# A helical minibinder against a DUF4783 domain

A histidine stands out on the surface of this DUF4783 domain-containing protein from Bacteroidota. It sits on a helix, a polar ring next to a cluster of isoleucines and a phenylalanine, with charged side chains around the rim. A 66-residue minibinder is modelled against this patch.

The target sequence is: MKILLSFILTLIFWTSWGGADPQSFAVGKLLTSLKQGQASELASMFDENVDLLIDAEQIDFSEISQTHAEIILKSFFKRWPPQDFQLVHQGANSLSQYYRGLYKTNRGNYAVYILLKRNQDRFLVESIQFRKEK

The starting binder is: NEEPIRFTPEVQRLFREFLDEYAEAENREDLFRRFAGYSPERRELYLRFYYRFLREIDEEAEAAAQ

Folding the sequences together gives this model.
Amino acid sequence: MKILLSFILTLIFWTSWGGADPQSFAVGKLLTSLKQGQASELASMFDENVDLLIDAEQIDFSEISQTHAEIILKSFFKRWPPQDFQLVHQGANSLSQYYRGLYKTNRGNYAVYILLKRNQDRFLVESIQFRKEK
Amino acid sequence: NEEPIRFTPEVQRLFREFLDEYAEAENREDLFRRFAGYSPERRELYLRFYYRFLREIDEEAEAAAQ
Repeated sequence: MKILLSFILTLIFWTSWGGADPQSFAVGKLLTSLKQGQASELASMFDENVDLLIDAEQIDFSEISQTHAEIILKSFFKRWPPQDFQLVHQGANSLSQYYRGLYKTNRGNYAVYILLKRNQDRFLVESIQFRKEK
Repeated sequence: NEEPIRFTPEVQRLFREFLDEYAEAENREDLFRRFAGYSPERRELYLRFYYRFLREIDEEAEAAAQ
């Protein structure tokens, strides 16, 4: 319902062209923090309030504070330590970026959906979702 | 193993208040002292929040300190 509105526009293909930019920096930090389970590094990319979903934990919170999201994610990363994170799809325009990836653990995997919105000269995470795969 | 916490709107509101108190507390003893003034039902819920989400974080931090 709310989630579908956030991801309906996800099919923007990103063609690589040239050097580093703020979009490339954001994806690098996202991949590293998810790959290493670094809650504080990931949360440093959050907007003041963020939508957080972790379906296996029955968490579906809108507009939770950055500080609260960090605590929840730190707990999640300890219960589901990542072995790897692989980017599957991405798209961007001048105002937003989205990422879909595979969060791999020894206890099972999650599909991860991340939406960032531009705030001045930075892209900040507005929504992040962990959906348990079968 | 424990029964999942059902995050109704009221439970979610209490969880956010609990997380504020966790962030403000100096340590686990200070946090649990704050619970003493709550009703038994609220105290039980806050303990479920703590053990579900925060115990492992705090145990690791305490082990590193001494």

All structures here are computer models, and the effects on binding are predicted from their interfaces, with nothing measured.

The histidine is the target's H68, and its helix also carries T67, I71, I72, K74, S75, K78 and R79. Alongside runs a strand from Q58 to F61, preceded by E57 and followed by a loop containing S62, E63 and I64.

In the starting model, the binder's F7, Q12 and F15 gather around the target's F61, with F15 also reaching I72. Further along binder helix 1, R16 hydrogen-bonds to the target loop, while L19, D20 and Y22 meet the target helix. On binder helix 3, F53 rests against the target's I59 and S75, I57 lies against K74 and S75, and R52 and E60 form salt bridges. Each step mutates the working design, meaning the best one so far, and is compared with it. All mutations are in the binder.

## Helix 1 and the N-terminal loop

The first step, D20N, is predicted to diminish binding. The binder's aspartate on helix 1 hydrogen-bonds to the target's H68, and asparagine does too, so the contacts alone do not explain the loss. The two side chains differ mainly in charge, and a carboxylate may be the better partner for the histidine, especially if the ring is partly protonated. D20 stays.

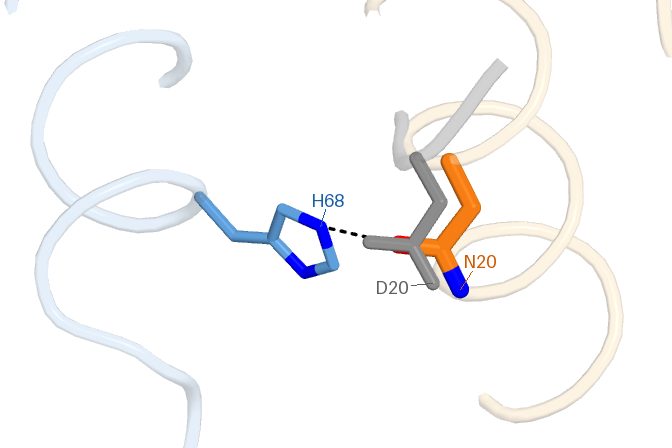
D20N beside the target's H68, with the old side chain in gray, the new one in orange and target residues in blue. Each close-up shows one of several predicted models, with close polar atoms joined by dashes; the text counts only contacts that most of the models share.

With P4A/L19V, predicted binding falls sharply. The binder's P4, in the N-terminal loop, only grazes the target's Q58, whereas L19 on helix 1 nestles against H68, I71 and I72. The double mutant has no reliable docked position, so there are no new contacts to read. Valine is shorter than leucine and less suited to a helix, and alanine may loosen the loop, but the two effects cannot be separated. Neither mutation is kept.

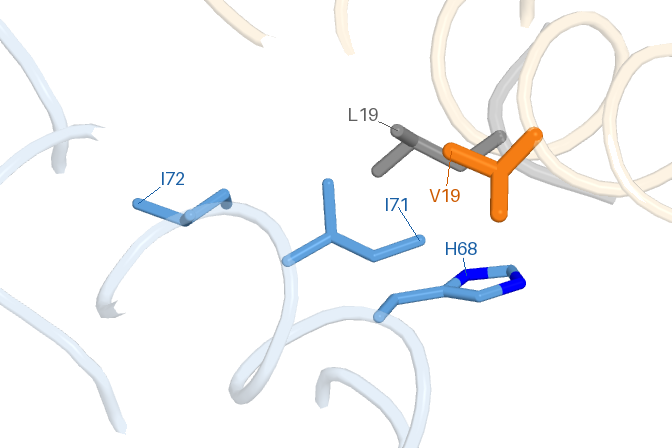
L19V with the target's H68, I71 and I72.

L19W is predicted to diminish binding greatly. The leucine's fit against the target's H68, I71 and I72 gives way to a complex that cannot be modelled with confidence. Tryptophan is also hydrophobic, but its broad, rigid ring probably needs more room than these side chains leave. The leucine remains.

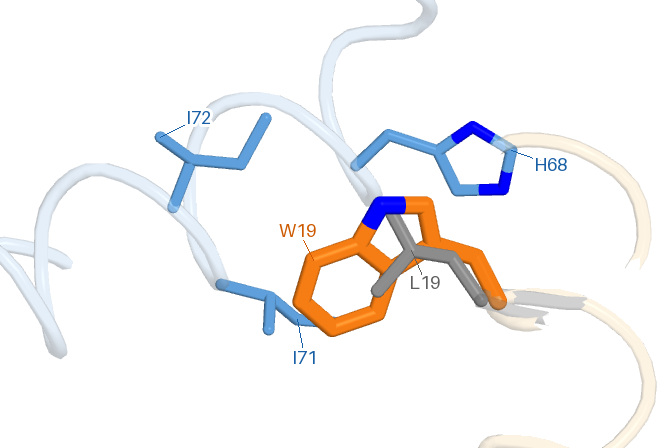
L19W laid onto the earlier design's pose, with the target's H68, I71 and I72.

F7Y brings a large predicted loss of binding. The binder's F7 reaches from the N-terminal loop to lie against the target's F61, and with tyrosine there the binder's placement becomes uncertain. The only addition is a hydroxyl at the tip of the ring. It may crowd the target strand or be buried without a hydrogen-bonding partner, and the working design keeps its phenylalanine.

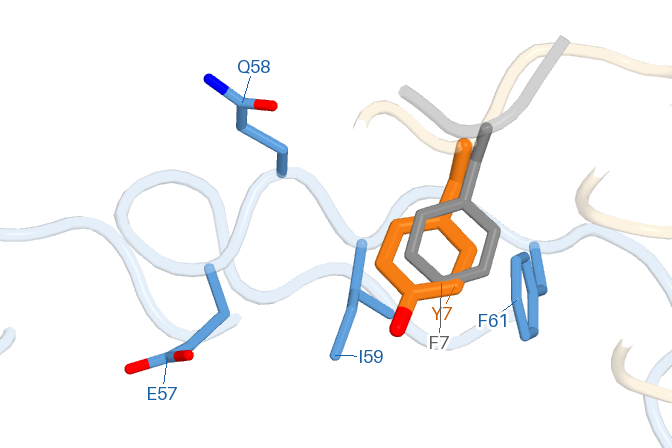
F7Y alongside the target's E57, Q58, I59 and F61.

## Helix 3 and the flanks of the target helix

R52M is predicted to boost binding. The arginine on binder helix 3 has mixed surroundings: it forms a salt bridge with the target's E57 but also lies near the like charge of R79. Methionine gives up the salt bridge and only brushes S75 and R79, while the binder's F7 gains a contact with the target's I59. Relief of repulsion or a small shift in seating could account for the gain, though neither shows that this position always prefers a neutral residue. M52 joins the working design.

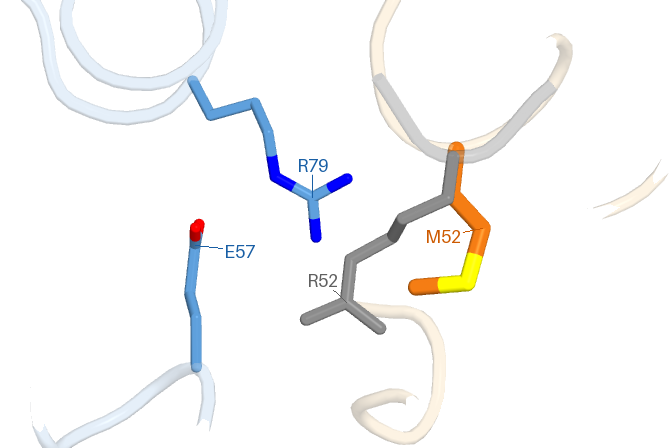
R52M with the target's E57 and R79.

The pair Y22R/E60L is predicted to diminish binding severely. Beforehand, the binder's Y22 on helix 1 leans on the target's I71, and E60 on helix 3 both lies along K78 and forms a salt bridge with it. Afterwards, no dependable binding arrangement emerges. One mutation puts a charge beside a nonpolar side chain and the other removes a lysine's charge partner, so either could contribute. Both are dropped.

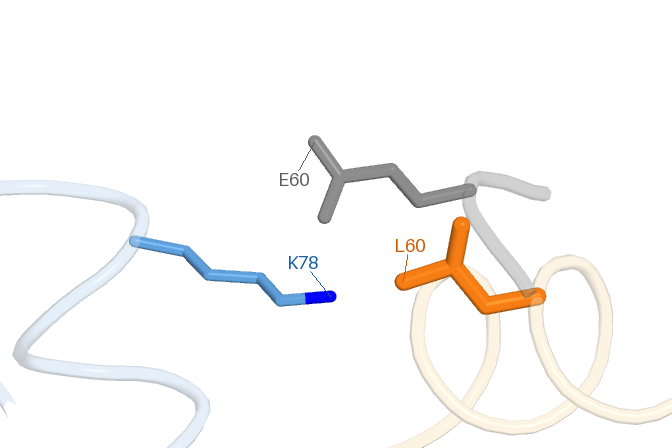
E60L beside the target's K78.

For L19F, the prediction is much weaker binding. Where leucine meets the target's H68, I71 and I72, phenylalanine leaves the binder without a well-defined position. An aromatic ring can stack with histidine in principle, but taken with the tryptophan result, this suggests that a flat ring fits poorly here. L19 is retained.

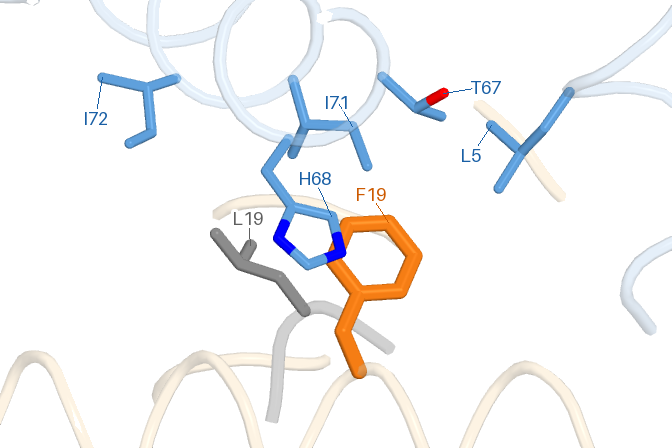
L19F among the target's L5, T67, H68, I71 and I72.

E56M/E60A is predicted to diminish binding by a wide margin. These binder glutamates lie a turn apart on helix 3, with E56 just reaching the target's K78 and E60 forming the salt bridge to it. The mutant cannot be placed reliably. Removing both negative charges near a lysine-rich stretch is a plausible cause, although each mutation's share is unknown. The glutamates stay.

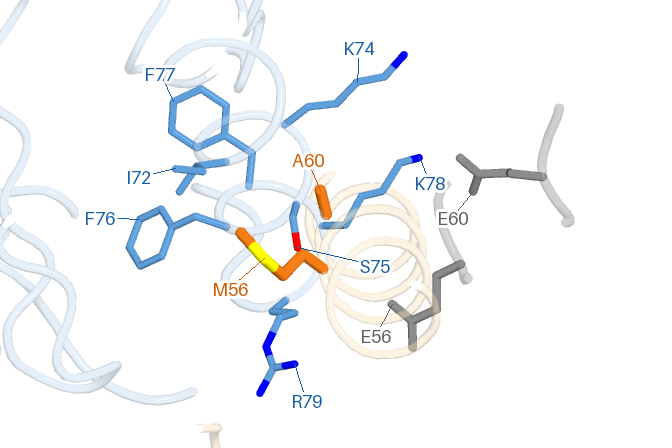
E56M/E60A laid onto the earlier design's pose, near target residues including K74, S75, K78 and R79.

## The target loop and the I71 edge

Predicted binding drops steeply with R16H. The arginine on binder helix 1 hydrogen-bonds to the backbone of the target's S62 and E63 and rests against I64. With histidine, the model gives no trustworthy complex. A short, rigid, polar ring may be unable either to reach that backbone or to make a good nonpolar contact with I64. The mutation is set aside.

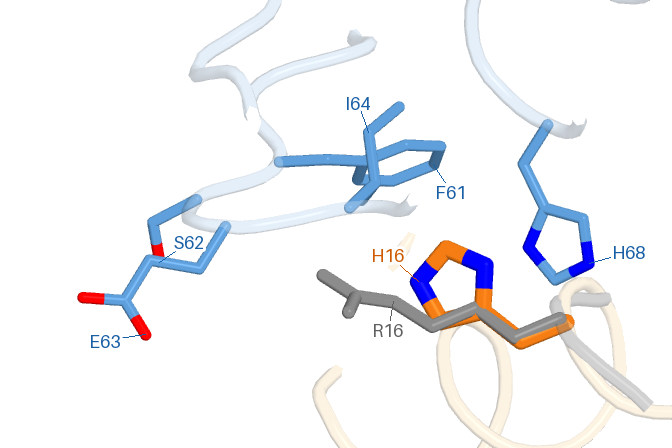
R16H with the target's F61, S62, E63, I64 and H68.

L54I is predicted to diminish binding substantially. The binder's L54, on helix 3, makes only slight contact with the target's I71, yet the isoleucine variant has no convincing docked position. So small a contact does not explain the result. Branching close to the backbone may disturb the helix or its fit within the binder, and leucine is kept.

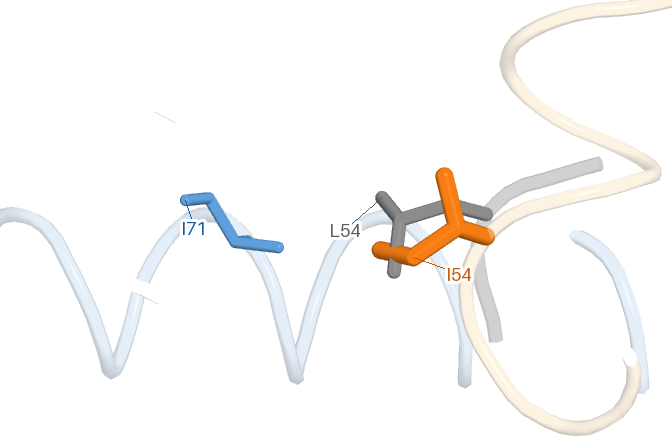
L54I near the target's I71.

L54N also carries a heavy predicted cost to binding. Again, a faint touch on the target's I71 is replaced by an uncertain complex. Asparagine is polar and a poor helix former, so both substitutions fit the idea that L54 supports the binder's own structure, though the contacts cannot confirm it. The working design is unchanged.

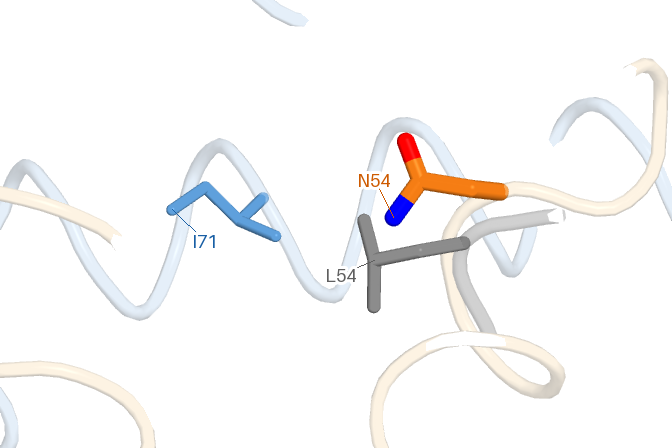
L54N laid onto the earlier design's pose, with the target's I71.

R16L is predicted to boost binding. The arginine's hydrogen bonds to the backbone of the target's S62 and E63 disappear. Leucine keeps the contact with I64, adds one with H68, and hydrogen-bonds to H68 through its own backbone. Over on helix 3, the binder's E56 settles against the target's K78.

The lost hydrogen bonds are evidently dispensable in the model, perhaps because water can satisfy an exposed loop just as well. Leucine suits a helix and offers a compact nonpolar surface to I64 and H68, which may be what histidine lacks at this position. L16 is carried forward along with M52.

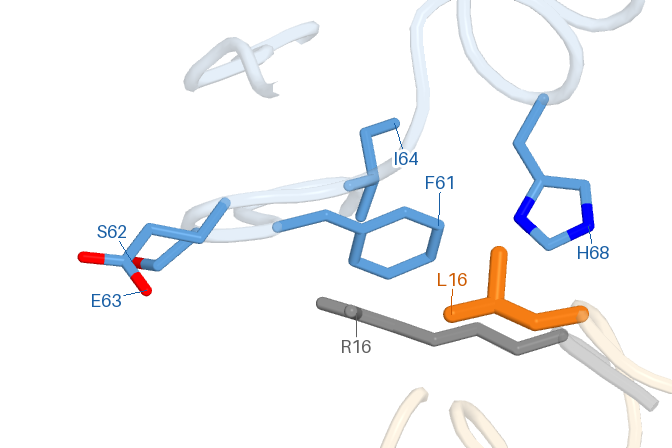
R16L with the target's F61, S62, E63, I64 and H68.

## Along helix 3 toward K78 and R79

E44R leaves predicted binding essentially unchanged. Neither glutamate nor arginine at this position on binder helix 3 makes a persistent contact with the target, which probably explains why a charge reversal matters so little. The contact between the binder's E56 and the target's K78 lapses without evident cost. With nothing gained, E44 stays.

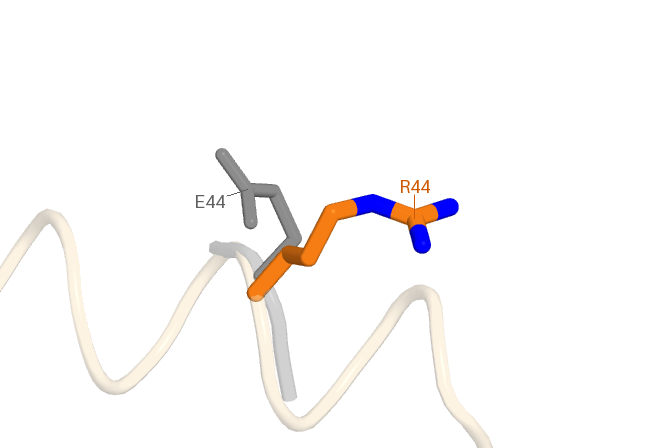
E44R, with no target residue close enough to be drawn.

E56W is predicted to diminish binding markedly. The glutamate lies against the target's K78, while the tryptophan variant cannot be docked with confidence. The previous step suggests that this particular contact is expendable, so the likelier problems are the ring's bulk or the loss of negative charge near K78 and R79. The mutation is not kept.

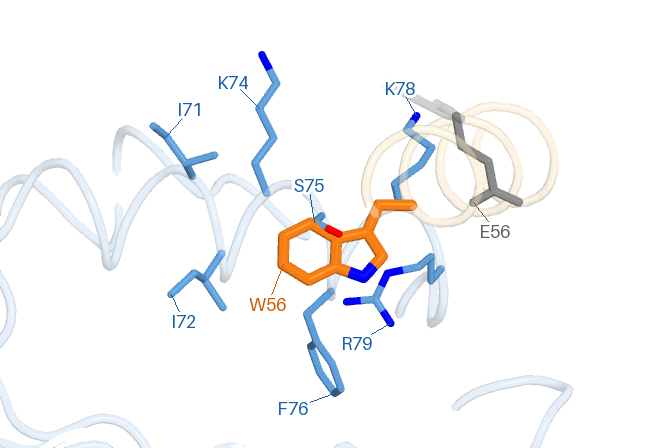
E56W laid onto the earlier design's pose, near target residues including K74, S75, K78 and R79.

On its own, E60L gives a large drop in predicted binding. Leucine still lies along the target's K78, but the salt bridge is gone, as is the contact between the binder's E56 and that lysine. Since the nonpolar contact at position 60 survives, the charge is probably what matters. That also fits both earlier double mutants that lost E60, without clearing their other mutations. The glutamate remains.

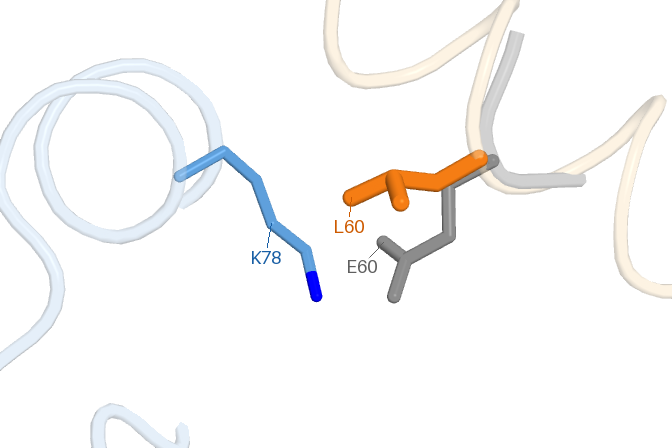
E60L against the target's K78.

Together, A23T/M52R are predicted to boost binding. On binder helix 1, alanine only skims the target's I71, and threonine lightly touches both T67 and I71. On helix 3, methionine's faint contact with R79 gives way to the original arginine, which recovers its salt bridge with the target's E57 and now lies against R79 despite their like charges. The binder's F53 gains contacts with the target's E57 and S75 and leaves R79. Meanwhile, the binder's L19 loses I71 and its E56 loses K78.

These scattered changes suggest that the binder sits a little differently. Neither mutation can take the credit alone. Methionine beat arginine earlier, but that was before L16 and T23 were present, so the preference at position 52 may depend on the rest of the interface. The working design now carries L16, T23 and the restored R52.

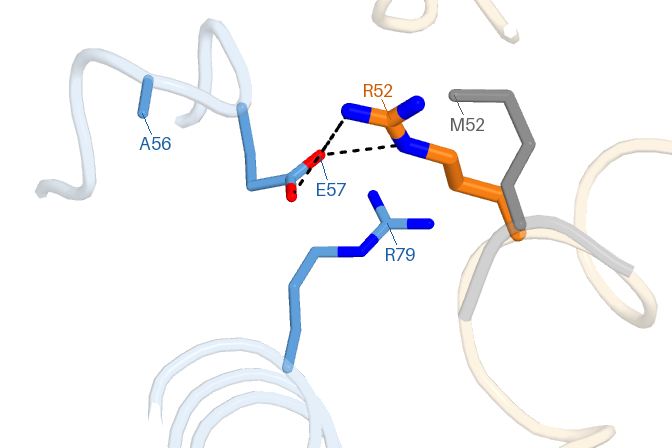
M52R with the target's A56, E57 and R79.

## The target strand and H68

Q12H/D20N is predicted to diminish binding considerably. On binder helix 1, H12 rests on the target's F61 as glutamine did, and N20 keeps the hydrogen bond to H68. The losses appear elsewhere: the binder's P4 leaves the target's Q58, F7 leaves I59, and F53 leaves E57. The binder seems to loosen its hold along the strand. D20N alone was unfavorable in the starting design, but how much Q12H adds is unresolved, and neither is adopted.

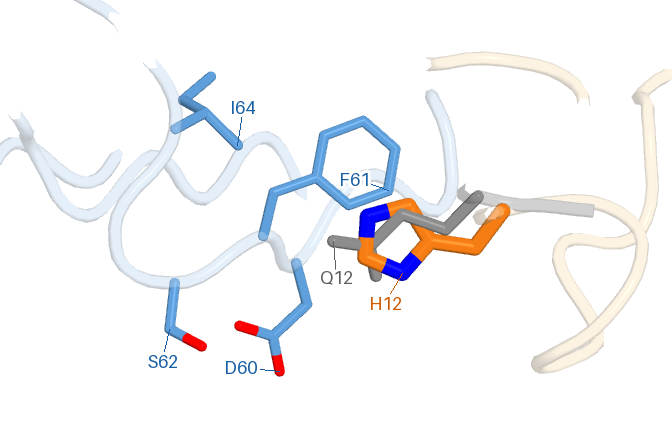
Q12H near the target's D60, F61, S62 and I64.

With I5T, the models predict far weaker binding. The isoleucine in the binder's N-terminal loop just reaches the target's E57 and Q58, and threonine grazes only Q58. On helix 3, R52 no longer lies against the target's R79, and F53 loses E57. The direct change seems too small for such an effect. Isoleucine may help hold the loop and helix 3 in position in a way that the smaller, polar threonine cannot. I5 stays.

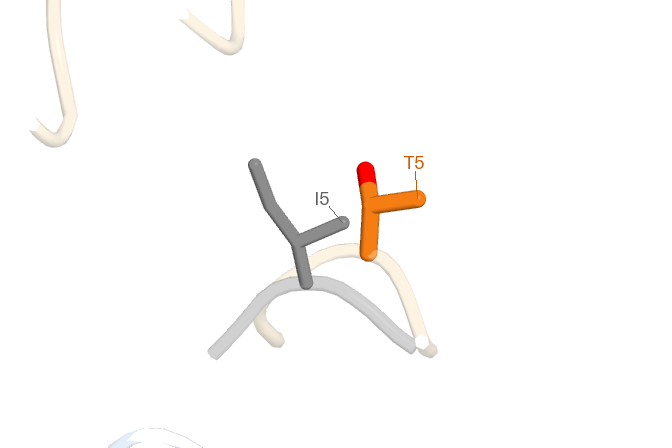
I5T, with no target residue near enough to be shown.

L19Q is predicted to diminish binding strongly. In the working design, leucine contacts the target's H68 and I72, whereas glutamine contacts H68 and I71. The replacement thus leaves I72 and brings a polar amide into largely nonpolar surroundings. Alongside the aromatic variants, and less directly the valine double mutant, this suggests that the position needs both leucine's shape and its hydrophobicity. L19 is kept.

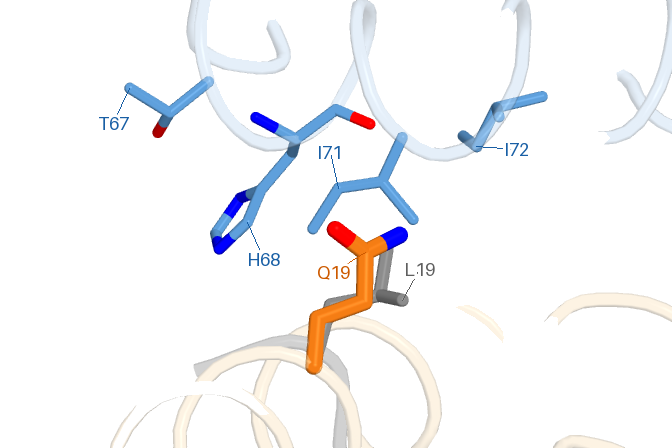
L19Q with the target's T67, H68, I71 and I72.

## What the site asks of a binder

The best design overall is the one produced by A23T/M52R. Because position 52 has returned to arginine, it differs from the start only by R16L/A23T. It is predicted to bind far better than the starting design, and its interface is modelled with confidence.

Its sequence is: NEEPIRFTPEVQRLFLEFLDEYTEAENREDLFRRFAGYSPERRELYLRFYYRFLREIDEEAEAAAQ

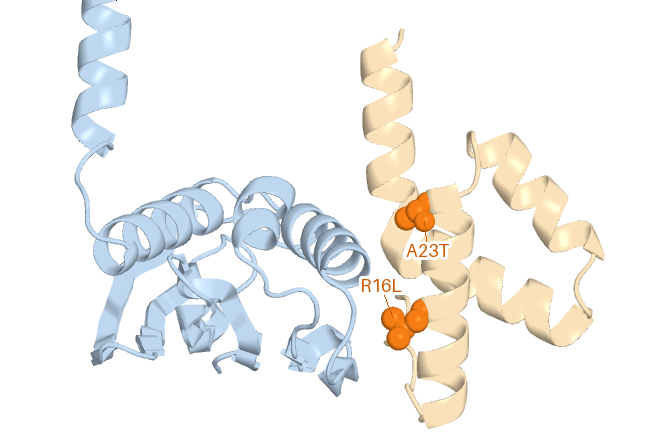
The whole final complex, with the target in pale blue, the binder in pale orange and the side chains that differ from the start as orange spheres.

The predictions favor a closely fitted nonpolar center. On the binder, that means phenylalanine at 7 against the target's I59 and F61, leucine at 16 against I64 and H68, and leucine at 19 against H68 and I72. The binder's F15 covers the target's F61 and I72, F53 meets E57, I59 and S75, and I57 meets K74 and S75, although these positions were never varied. P4 and Q12 complete the binder's contact with the target strand.

Around that center, the models favor carboxylates at binder positions 20 and 60, facing the target's H68 and K78. Position 52 is less settled, since it faces both E57 and R79; arginine serves there in the company of L16 and T23.

The predictions argue against aromatic or polar replacements for the binder's L19, a hydroxyl on F7, histidine at 16, tryptophan at 56, and neutralizing D20 or E60. They also favor keeping I5 and L54, which hardly touch the target but may hold the binder in the shape this site needs.